Interviewer: What chemical problem does this site on the TOR-like serine/threonine-protein kinase pose?

Designer: Its helices mix greasy side chains with charged ones, so a binder has to cover the former without stranding the latter away from water. The structures and binding changes I describe are computed, not measured.

Interviewer: The target sequence is MHLLFPALIRLFKVDASVEVRRGAIKILTRLIPCVQVTGHISSLVHHLKLVLDGNKEELRKAAIDALHCLAHALGEDFTIFIPSIHKLMV

Our first template, a 93-residue minibinder, is SNGLSEEEEEELVKEMKKELEKKFRKRVDRAMKTAKSARELVKAFMEALLDVMEKASKAGGSEEADKIQLYLNEVASKKVDEILEFIAEKRKQ

Backbone model:
């Protein structure tokens, strides 16, 4: 079990201010291109969708940026997630 | 709090920032020397960040924890620059 997945979940769920959580998502976004996330894509997308489904606009914007970065990194492999993400954006 | 003035709380925050930053930087710098892949380095970075963020969350009250965690985010953000440059340099060779 890679500790990266539990660490990401805990950073999204840390009882912390919006700005602390936003900063953590931004750090993650900068590291996505360097990380082989293949084994964790569904879980990462799931937790980013939970942020996107929330009502904190600054967190929503950070989650959209992270999902956009994942789409660029994964290319066609990201296609299966697009319908459910699109529904949360409109 | 039990006997702590506002000045004493500010000094506690300052000391916690220093201690946790030192711990974070030392752990990441070690990983930069020992990691065998970009994935392994990023994993170590995230584990180091989580560790100090959890320790910070237990420091004093919620305002003190927030100040320390915001600081650690800034330290980590700058450290990402070093990690990305390190990975890029390794890939050129």
């Amino acid at each position: 079990m890679h500790l990266l997945f539990p660490a990401l979940i805990r950073l999204f769920k840390v009882d912390a201010s919006v700005e602390v959580r936003r900063g953590a998502i931004k750090i993650l976004t900068r590291l996505i291109p360097c990380v082989q996330v293949t084994g964790h894509i569904s879980s990462l997308v799931h937790h980013l969708k939970l942020v996107l489904d929330g009502n904190k606009e600054e967190l929503r914007k950070a989650a959209i940026d992270a999902l956009h970065c994942l789409a660029h990194a994964l290319g066609e492999d990201f296609t299966i997630f697009i319908p459910s993400i699109h529904k949360l954006m409109v | 709090s039990n006997g702590l003035s506002e000045e004493e709380e500010e000094e506690l925050v300052k000391e916690m920032k220093k201690e946790l930053e030192k711990k974070f930087r030392k752990r990441v710098d070690r990983a930069m020397k020992t990691a065998k892949s970009a994935r392994e380095l990023v994993k170590a970075f995230m584990e180091a960040l989580l560790d100090v963020m959890e320790k910070a969350s237990k420091a004093g009250g919620s305002e003190e924890a927030d100040k320390i965690q915001l600081y650690l985010n800034e330290v980590a953000s700058k450290k990402v620059d070093e990690i990305l440059e390190f990975i890029a340099e390794k890939r050129k060779q």

How do they meet?

Designer: Binder helix 2 lies along the target's L3 to L11 and reaches L31 and V35. Helix 3 runs from the target's S17 past V20 and R30 to C34. Mutations are always in the binder, and each mutant is compared with the template, the best design so far.

Interviewer: Does M46L + Q69L lose or gain affinity?

Designer: Neither, by prediction, so the template stays. In helix 2, M46 touches the target's L4 and L8, while leucine keeps only L8. In helix 3, leucine rests against the target's V20 much as Q69 does.

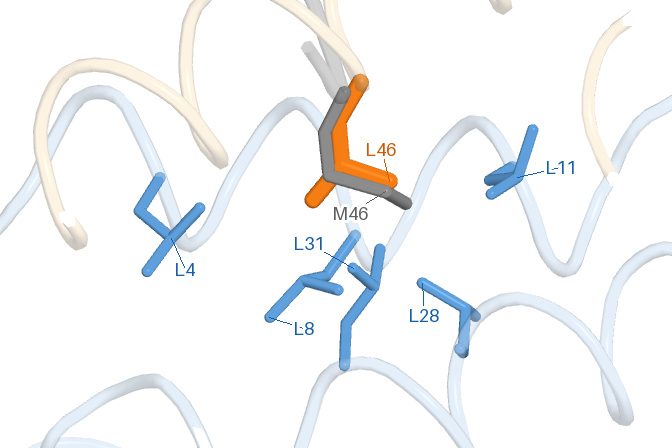
M46L near target L4, L8 and L31, with the old side chain gray, the new orange and the target blue. Throughout, dashed lines are the polar contacts of just the one model drawn; the discussion ignores those that don't recur across predictions.

Interviewer: Imagine M46L + L50M instead. How would affinity compare?

Designer: Predicted affinity is much higher, and this becomes the template. L46 only grazes the target. M50 gives up leucine's contact with target A7, keeps R10 and L11, and adds a backbone hydrogen bond to R10, which also gains a salt bridge from binder D51. Flexible methionine may let the helix settle closer, though neither mutation appears alone.

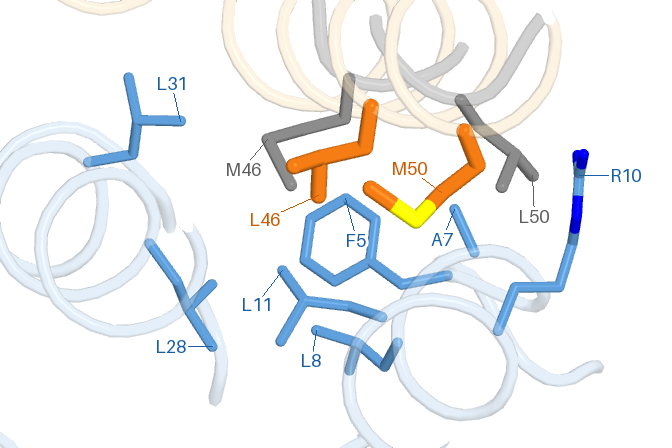
L50M and M46L beside target A7, L8, R10 and L11.

Interviewer: Does R39N + S77D reduce binding?

Designer: No, it is predicted to increase it, and both carry forward. N39, in helix 2, keeps arginine's contacts with target L4 and the Q36 backbone, and adds V35. In helix 3, S77 hydrogen-bonds to target R30, whereas aspartate forms salt bridges with both K26 and R30. An acid plausibly suits that basic patch, but either mutation could be responsible.

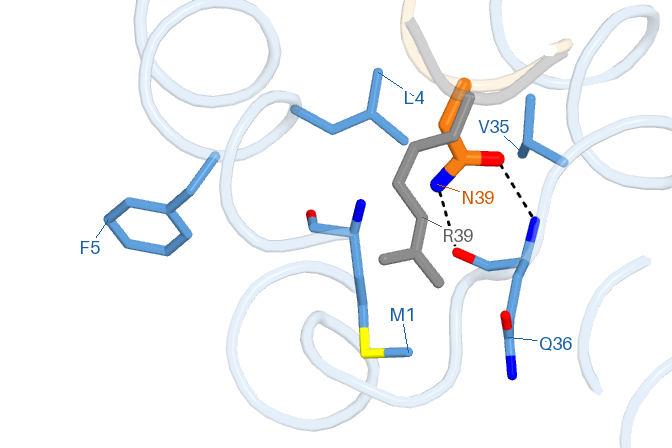
R39N with target L4, V35 and Q36.

Interviewer: Is affinity lost or gained with M50F + L84Q?

Designer: Lost, in the model. F50 covers target A7, R10 and L11, but the backbone bond to R10 disappears, as do the bridges from binder D51 and E54. The rigid ring may displace that arginine. Q84, in helix 3, keeps leucine's contact with target C34 and adds a hydrogen bond to the R30 backbone.

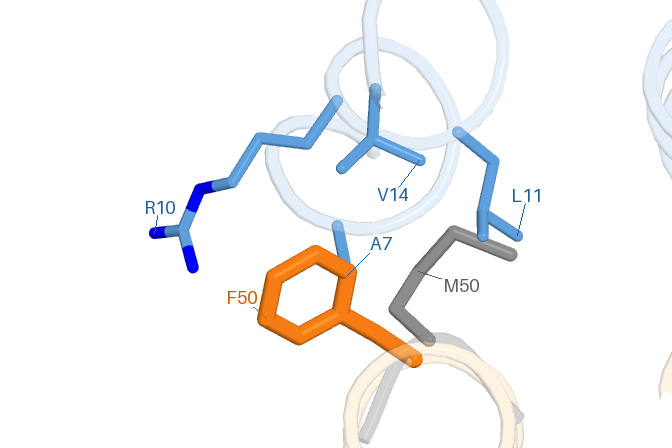
M50F beside target A7, R10, L11 and V14.

Interviewer: Suppose the only difference is M53A + N73Q.

Designer: Expect lower affinity. M53 rests on target V20, and alanine has no steady contact. Q73 keeps asparagine's bond to the V20 backbone and reaches target I27, but binder D77 loses its bridge to K26. The added reach apparently fails to offset the losses.

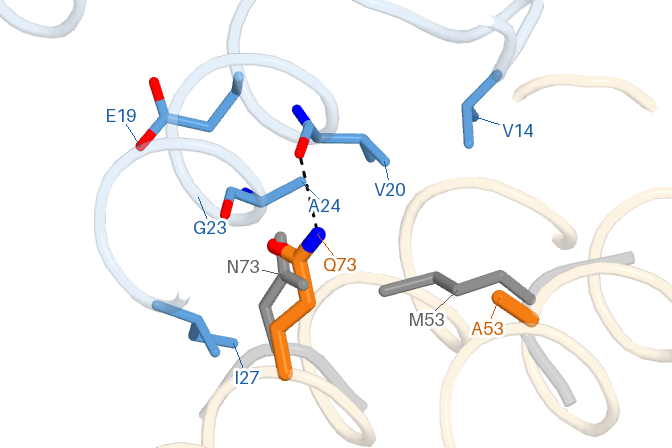
N73Q and M53A around target V20, G23 and I27.

Interviewer: Does V42L + D77Q weaken binding?

Designer: Yes, the predicted drop is large. V42, in helix 2, touches target L4, L31 and V35; the longer leucine shifts to C34 and V35. Q77 still hydrogen-bonds to target R30 but, being neutral, forms no salt bridges. Binder M50 and D51 also lose their bonds to R10, suggesting a wider disturbance.

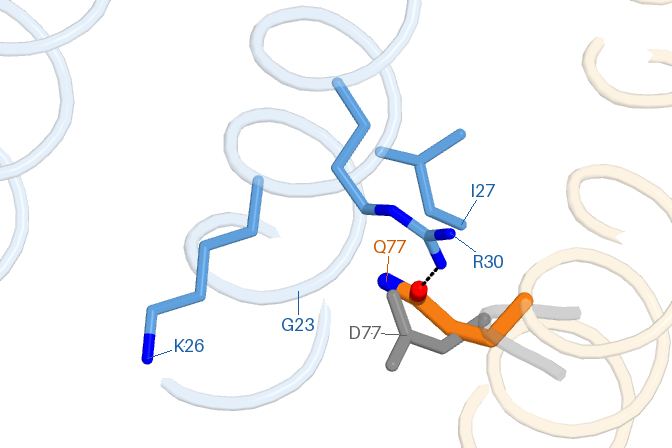
D77Q with target K26, I27 and R30.

Interviewer: Would L46Q + D77S gain or lose affinity?

Designer: It loses predicted affinity. L46 touches target A7, while glutamine hydrogen-bonds to the backbone of L4, A7 and L8. Those bonds may not repay burying an amide among greasy residues. Serine gives up the bridges to target K26 and R30, and binder M50 and D51 again lose their bonds to R10.

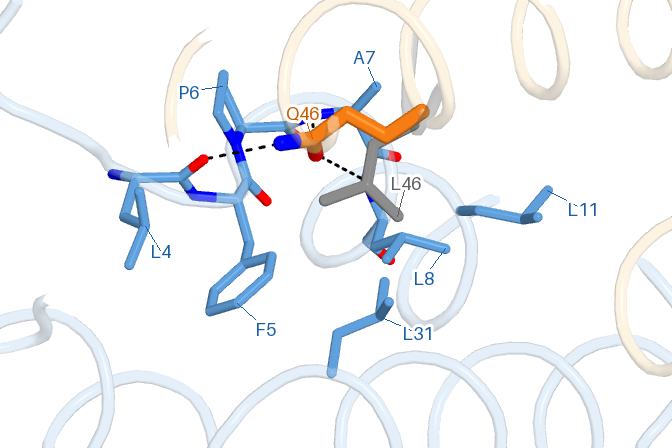
L46Q among target L4, F5, A7 and L8.

Interviewer: Picture the template with K43A + L84Q. How does it compare?

Designer: Its computed affinity is higher, making it the new template. A43 keeps lysine's contacts with target L3 and L4 and adds H2, while binder A44, E47 and M50 pick up H2, A7 and V14, respectively. A small residue may let helix 2 approach more closely. Q84 again bonds to the target's R30 backbone, so the earlier loss with L84Q may reflect its partner, M50F.

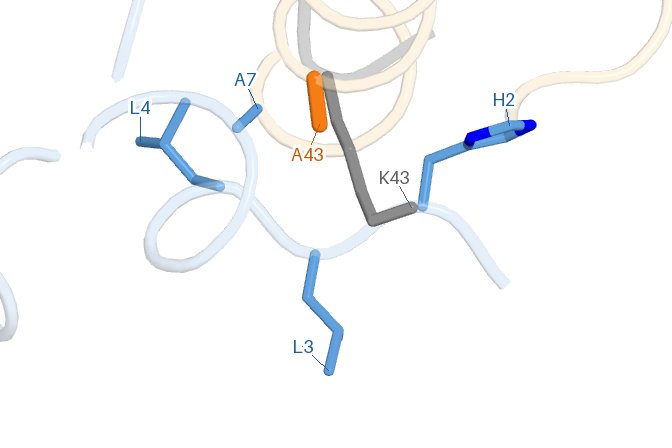
K43A beside target H2, L3 and L4.

Interviewer: Is binding reduced by M50E + M53L?

Designer: Yes, sharply, according to the prediction. E50 loses methionine's contact with target V14 and bridges to R10, while binder D51 and E54 lose their own bridges. It may be competing with them, and it puts charge against the target's greasy L11. L53 trades target V20 for V14.

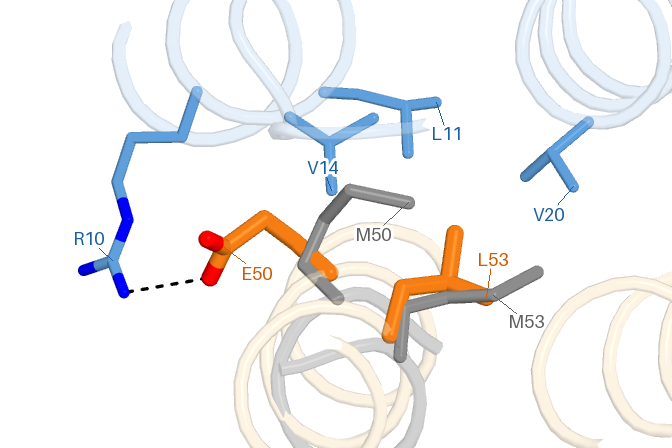
M50E and M53L with target R10, L11, V14 and V20.

Interviewer: Gain or loss for F45I + Q69H?

Designer: A large predicted loss. F45, in helix 2, lies against target I27 and L31, which the smaller isoleucine hardly reaches. H69 only brushes target V20, where glutamine makes steady contact, and binder D66 loses its hydrogen bond to S17. Both helices seem to loosen.

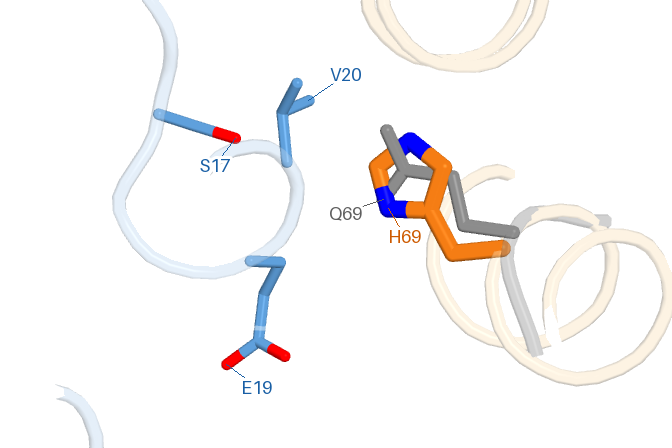
Q69H near target S17, E19 and V20, with the old binder laid onto the new pose.

Interviewer: Imagine E54Y + Q69V. Where does affinity stand?

Designer: Far lower, in the model. E54 bridges to target R10, whereas tyrosine finds no steady partner. V69 keeps target V20 and adds E19, but binder D66 again lets go of S17. The lost charge pair may matter, as may valine's poorer fit in a helix.

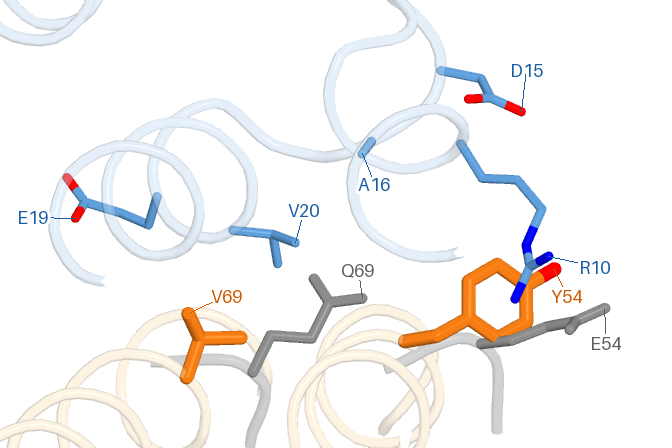
Q69V and E54Y with target R10, E19 and V20.

Interviewer: Does Q69F + A76M reduce binding?

Designer: Yes, it is predicted to be far worse, although the placement of the binder is too uncertain to assign contacts. In the template, Q69 touches target V20 and A76 grazes I27. Enlarging both might crowd helix 3, but that is conjecture.

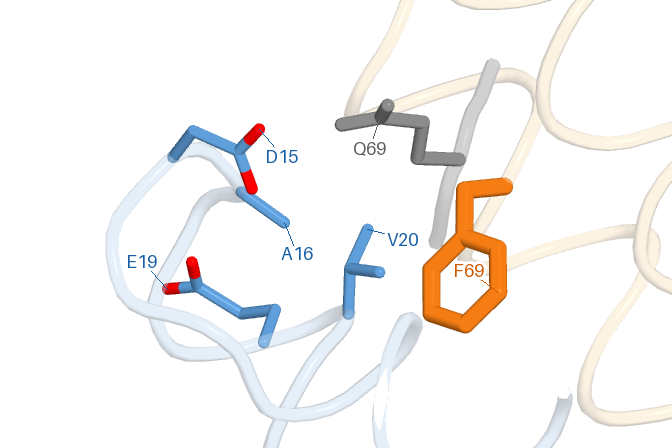
Q69F near target D15, A16, E19 and V20.

Interviewer: Does A43G + E47Q lose or gain affinity?

Designer: Neither, as computed, and the template stands. Glycine only skims target L3 and L4, which alanine contacts properly. Q47 keeps target A7 and replaces glutamate's salt bridge to R10 with a hydrogen bond, so this particular charge looks dispensable.

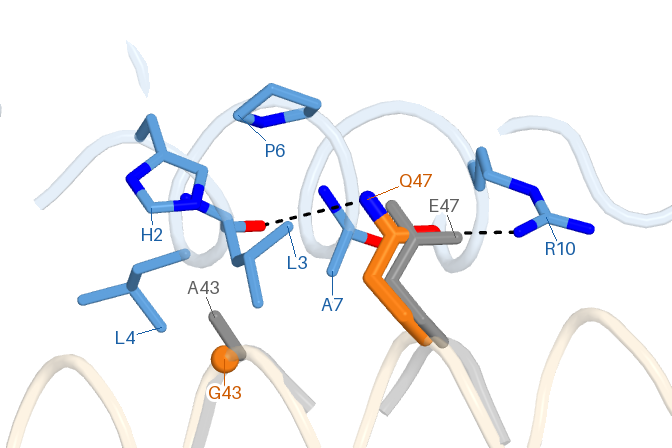
E47Q and A43G with target L3, L4, A7 and R10.

Interviewer: How would a version with E40H + A43L compare?

Designer: Its predicted affinity is lower. Binder E40 grazes target M1 and H2, and histidine there holds nothing steadily. L43 keeps target L3 and L4 but loses H2, and the contacts that binder A44, E47 and M50 gained alongside alanine disappear. That fits the idea that bulk at 43 props the helix away.

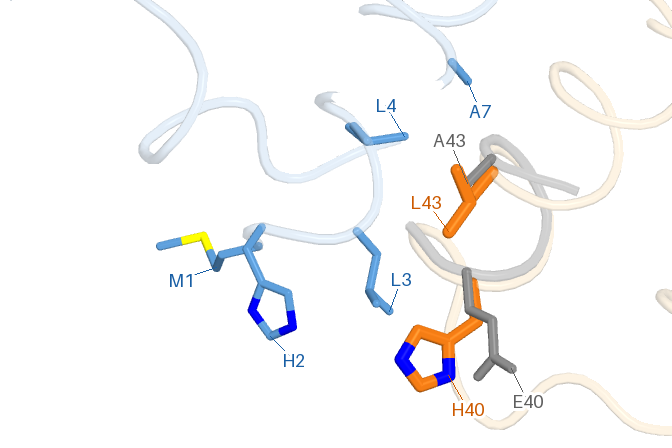
A43L and E40H near target M1, H2, L3 and L4.

Interviewer: Does N39T + D51L cut binding?

Designer: Yes, heavily, by prediction. T39 touches target M1 but abandons asparagine's hold on V35 and Q36, including the backbone hydrogen bond. L51 cannot replace aspartate's bridge to target R10 and has no steady contact. Either lost polar anchor could explain it.

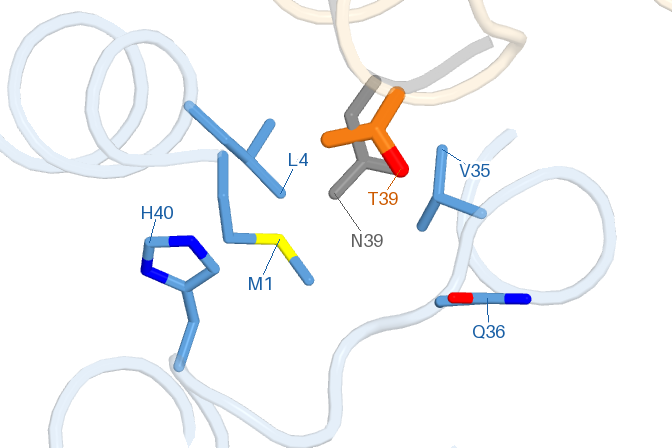
N39T with target M1, V35 and Q36.

Interviewer: Any gain or loss from D66N + V80T?

Designer: Neither is predicted, so the template is kept. Both helix 3 swaps preserve shape: N66 still hydrogen-bonds to target S17, and T80 touches R30 and L31 as valine does.

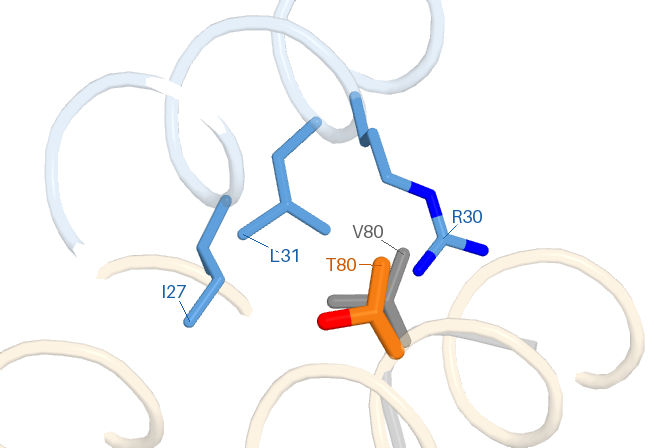
V80T beside target I27, R30 and L31.

Interviewer: Suppose we take E40R + L70F.

Designer: Expected affinity is comparable, and neither is adopted. R40 settles against target M1, which glutamate only grazes. F70 keeps target E19 but loses leucine's contact with V20, and binder D77 loses K26. These positions may be tolerant, or the effects may cancel.

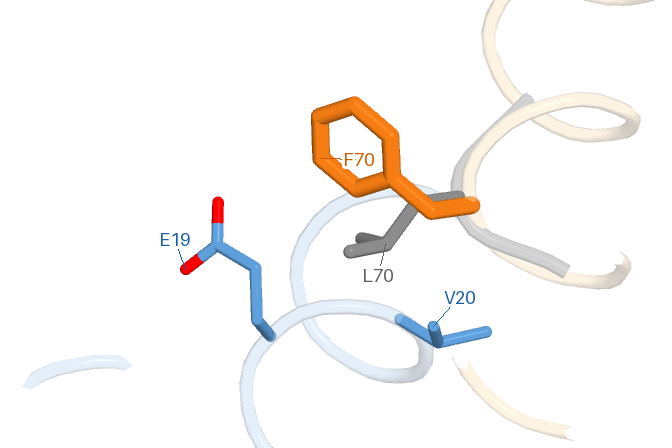
L70F with target E19 and V20.

Interviewer: Does D51E + A76I reduce binding?

Designer: Yes, greatly, in the prediction. E51 keeps aspartate's charge but scarcely meets target R10, so length seems to matter. I76 reaches target I27, which alanine only grazes, but binder F45 loses its contact there, perhaps crowded out.

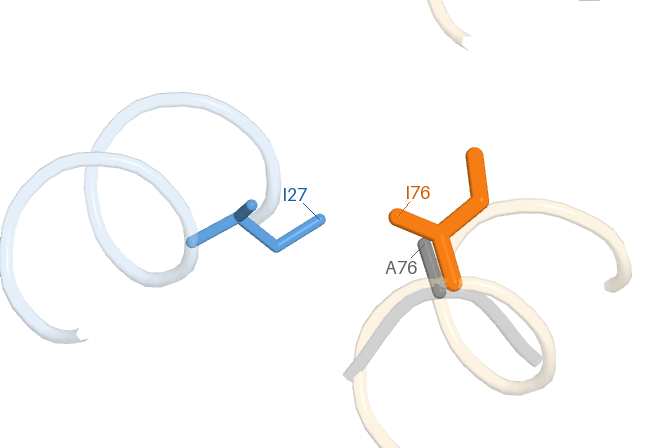
A76I beside target I27.

Interviewer: Is affinity gained or lost with D77Y + Q84E?

Designer: It is predicted to stay about level, leaving the template unchanged. Tyrosine replaces aspartate's salt bridges by lying against target K26, I27 and R30. E84 keeps target C34 and exchanges glutamine's backbone bond for a salt bridge to R30, which may compensate.

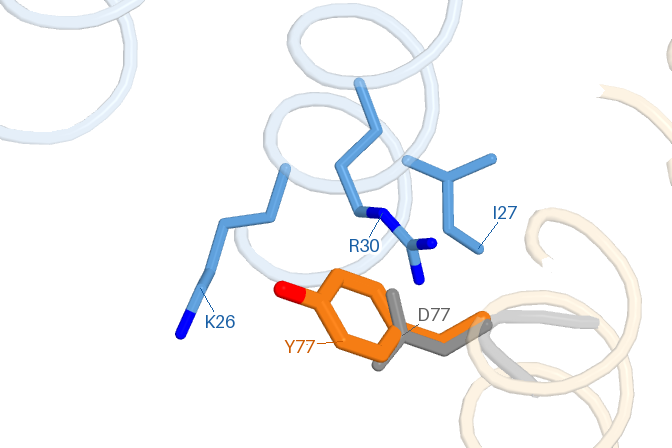
D77Y with target K26, I27 and R30.

Interviewer: Which design comes out best overall?

Designer: The one carrying R39N + K43A + M46L + L50M + S77D + L84Q. Its interface is confidently modelled, and its predicted binding is far better than the starting design's.

Its sequence is SNGLSEEEEEELVKEMKKELEKKFRKRVDRAMKTAKSANELVAAFLEALMDVMEKASKAGGSEEADKIQLYLNEVADKKVDEIQEFIAEKRKQ

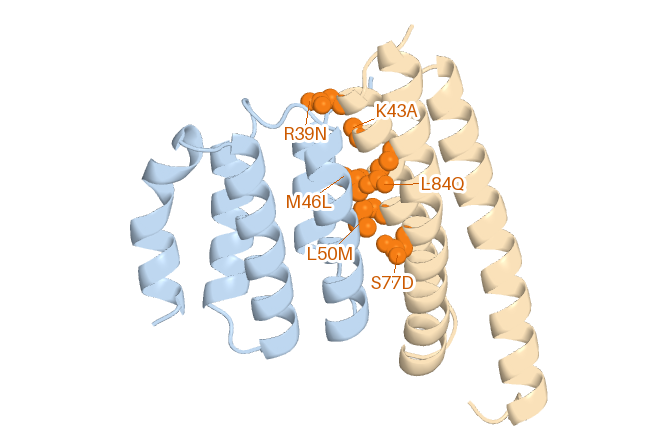
The final complex, target pale blue and binder pale orange, with side chains that differ from the start as orange spheres.

Interviewer: So what does this target want from a binder?

Designer: With the caution that every mutation comes paired, the predictions favor a close-fitting helix 2. That means V42 and F45 against the target's L31 patch, a small residue at 43, leucine at 46, and methionines at 50 and 53 covering target L11, V14 and V20. They favor N39 bonding to the target's Q36 backbone, and D51 and E54 pairing with its R10. Every mutant that loses the D51 bridge is predicted to bind worse.

On helix 3, they favor N73 at the target's V20 backbone, Q84 beside its C34, and acids near its R30: D81 together with D77, or E84 alongside Y77. Binder positions 66, 70 and 80 appear more forgiving.

They disfavor a ring or an acid at 50, an amide at 46, added bulk at 42 or 76, leucine at 43, and rings or valine at 69. Above all, they argue against adding a contact at the cost of the salt bridges around the target's R10.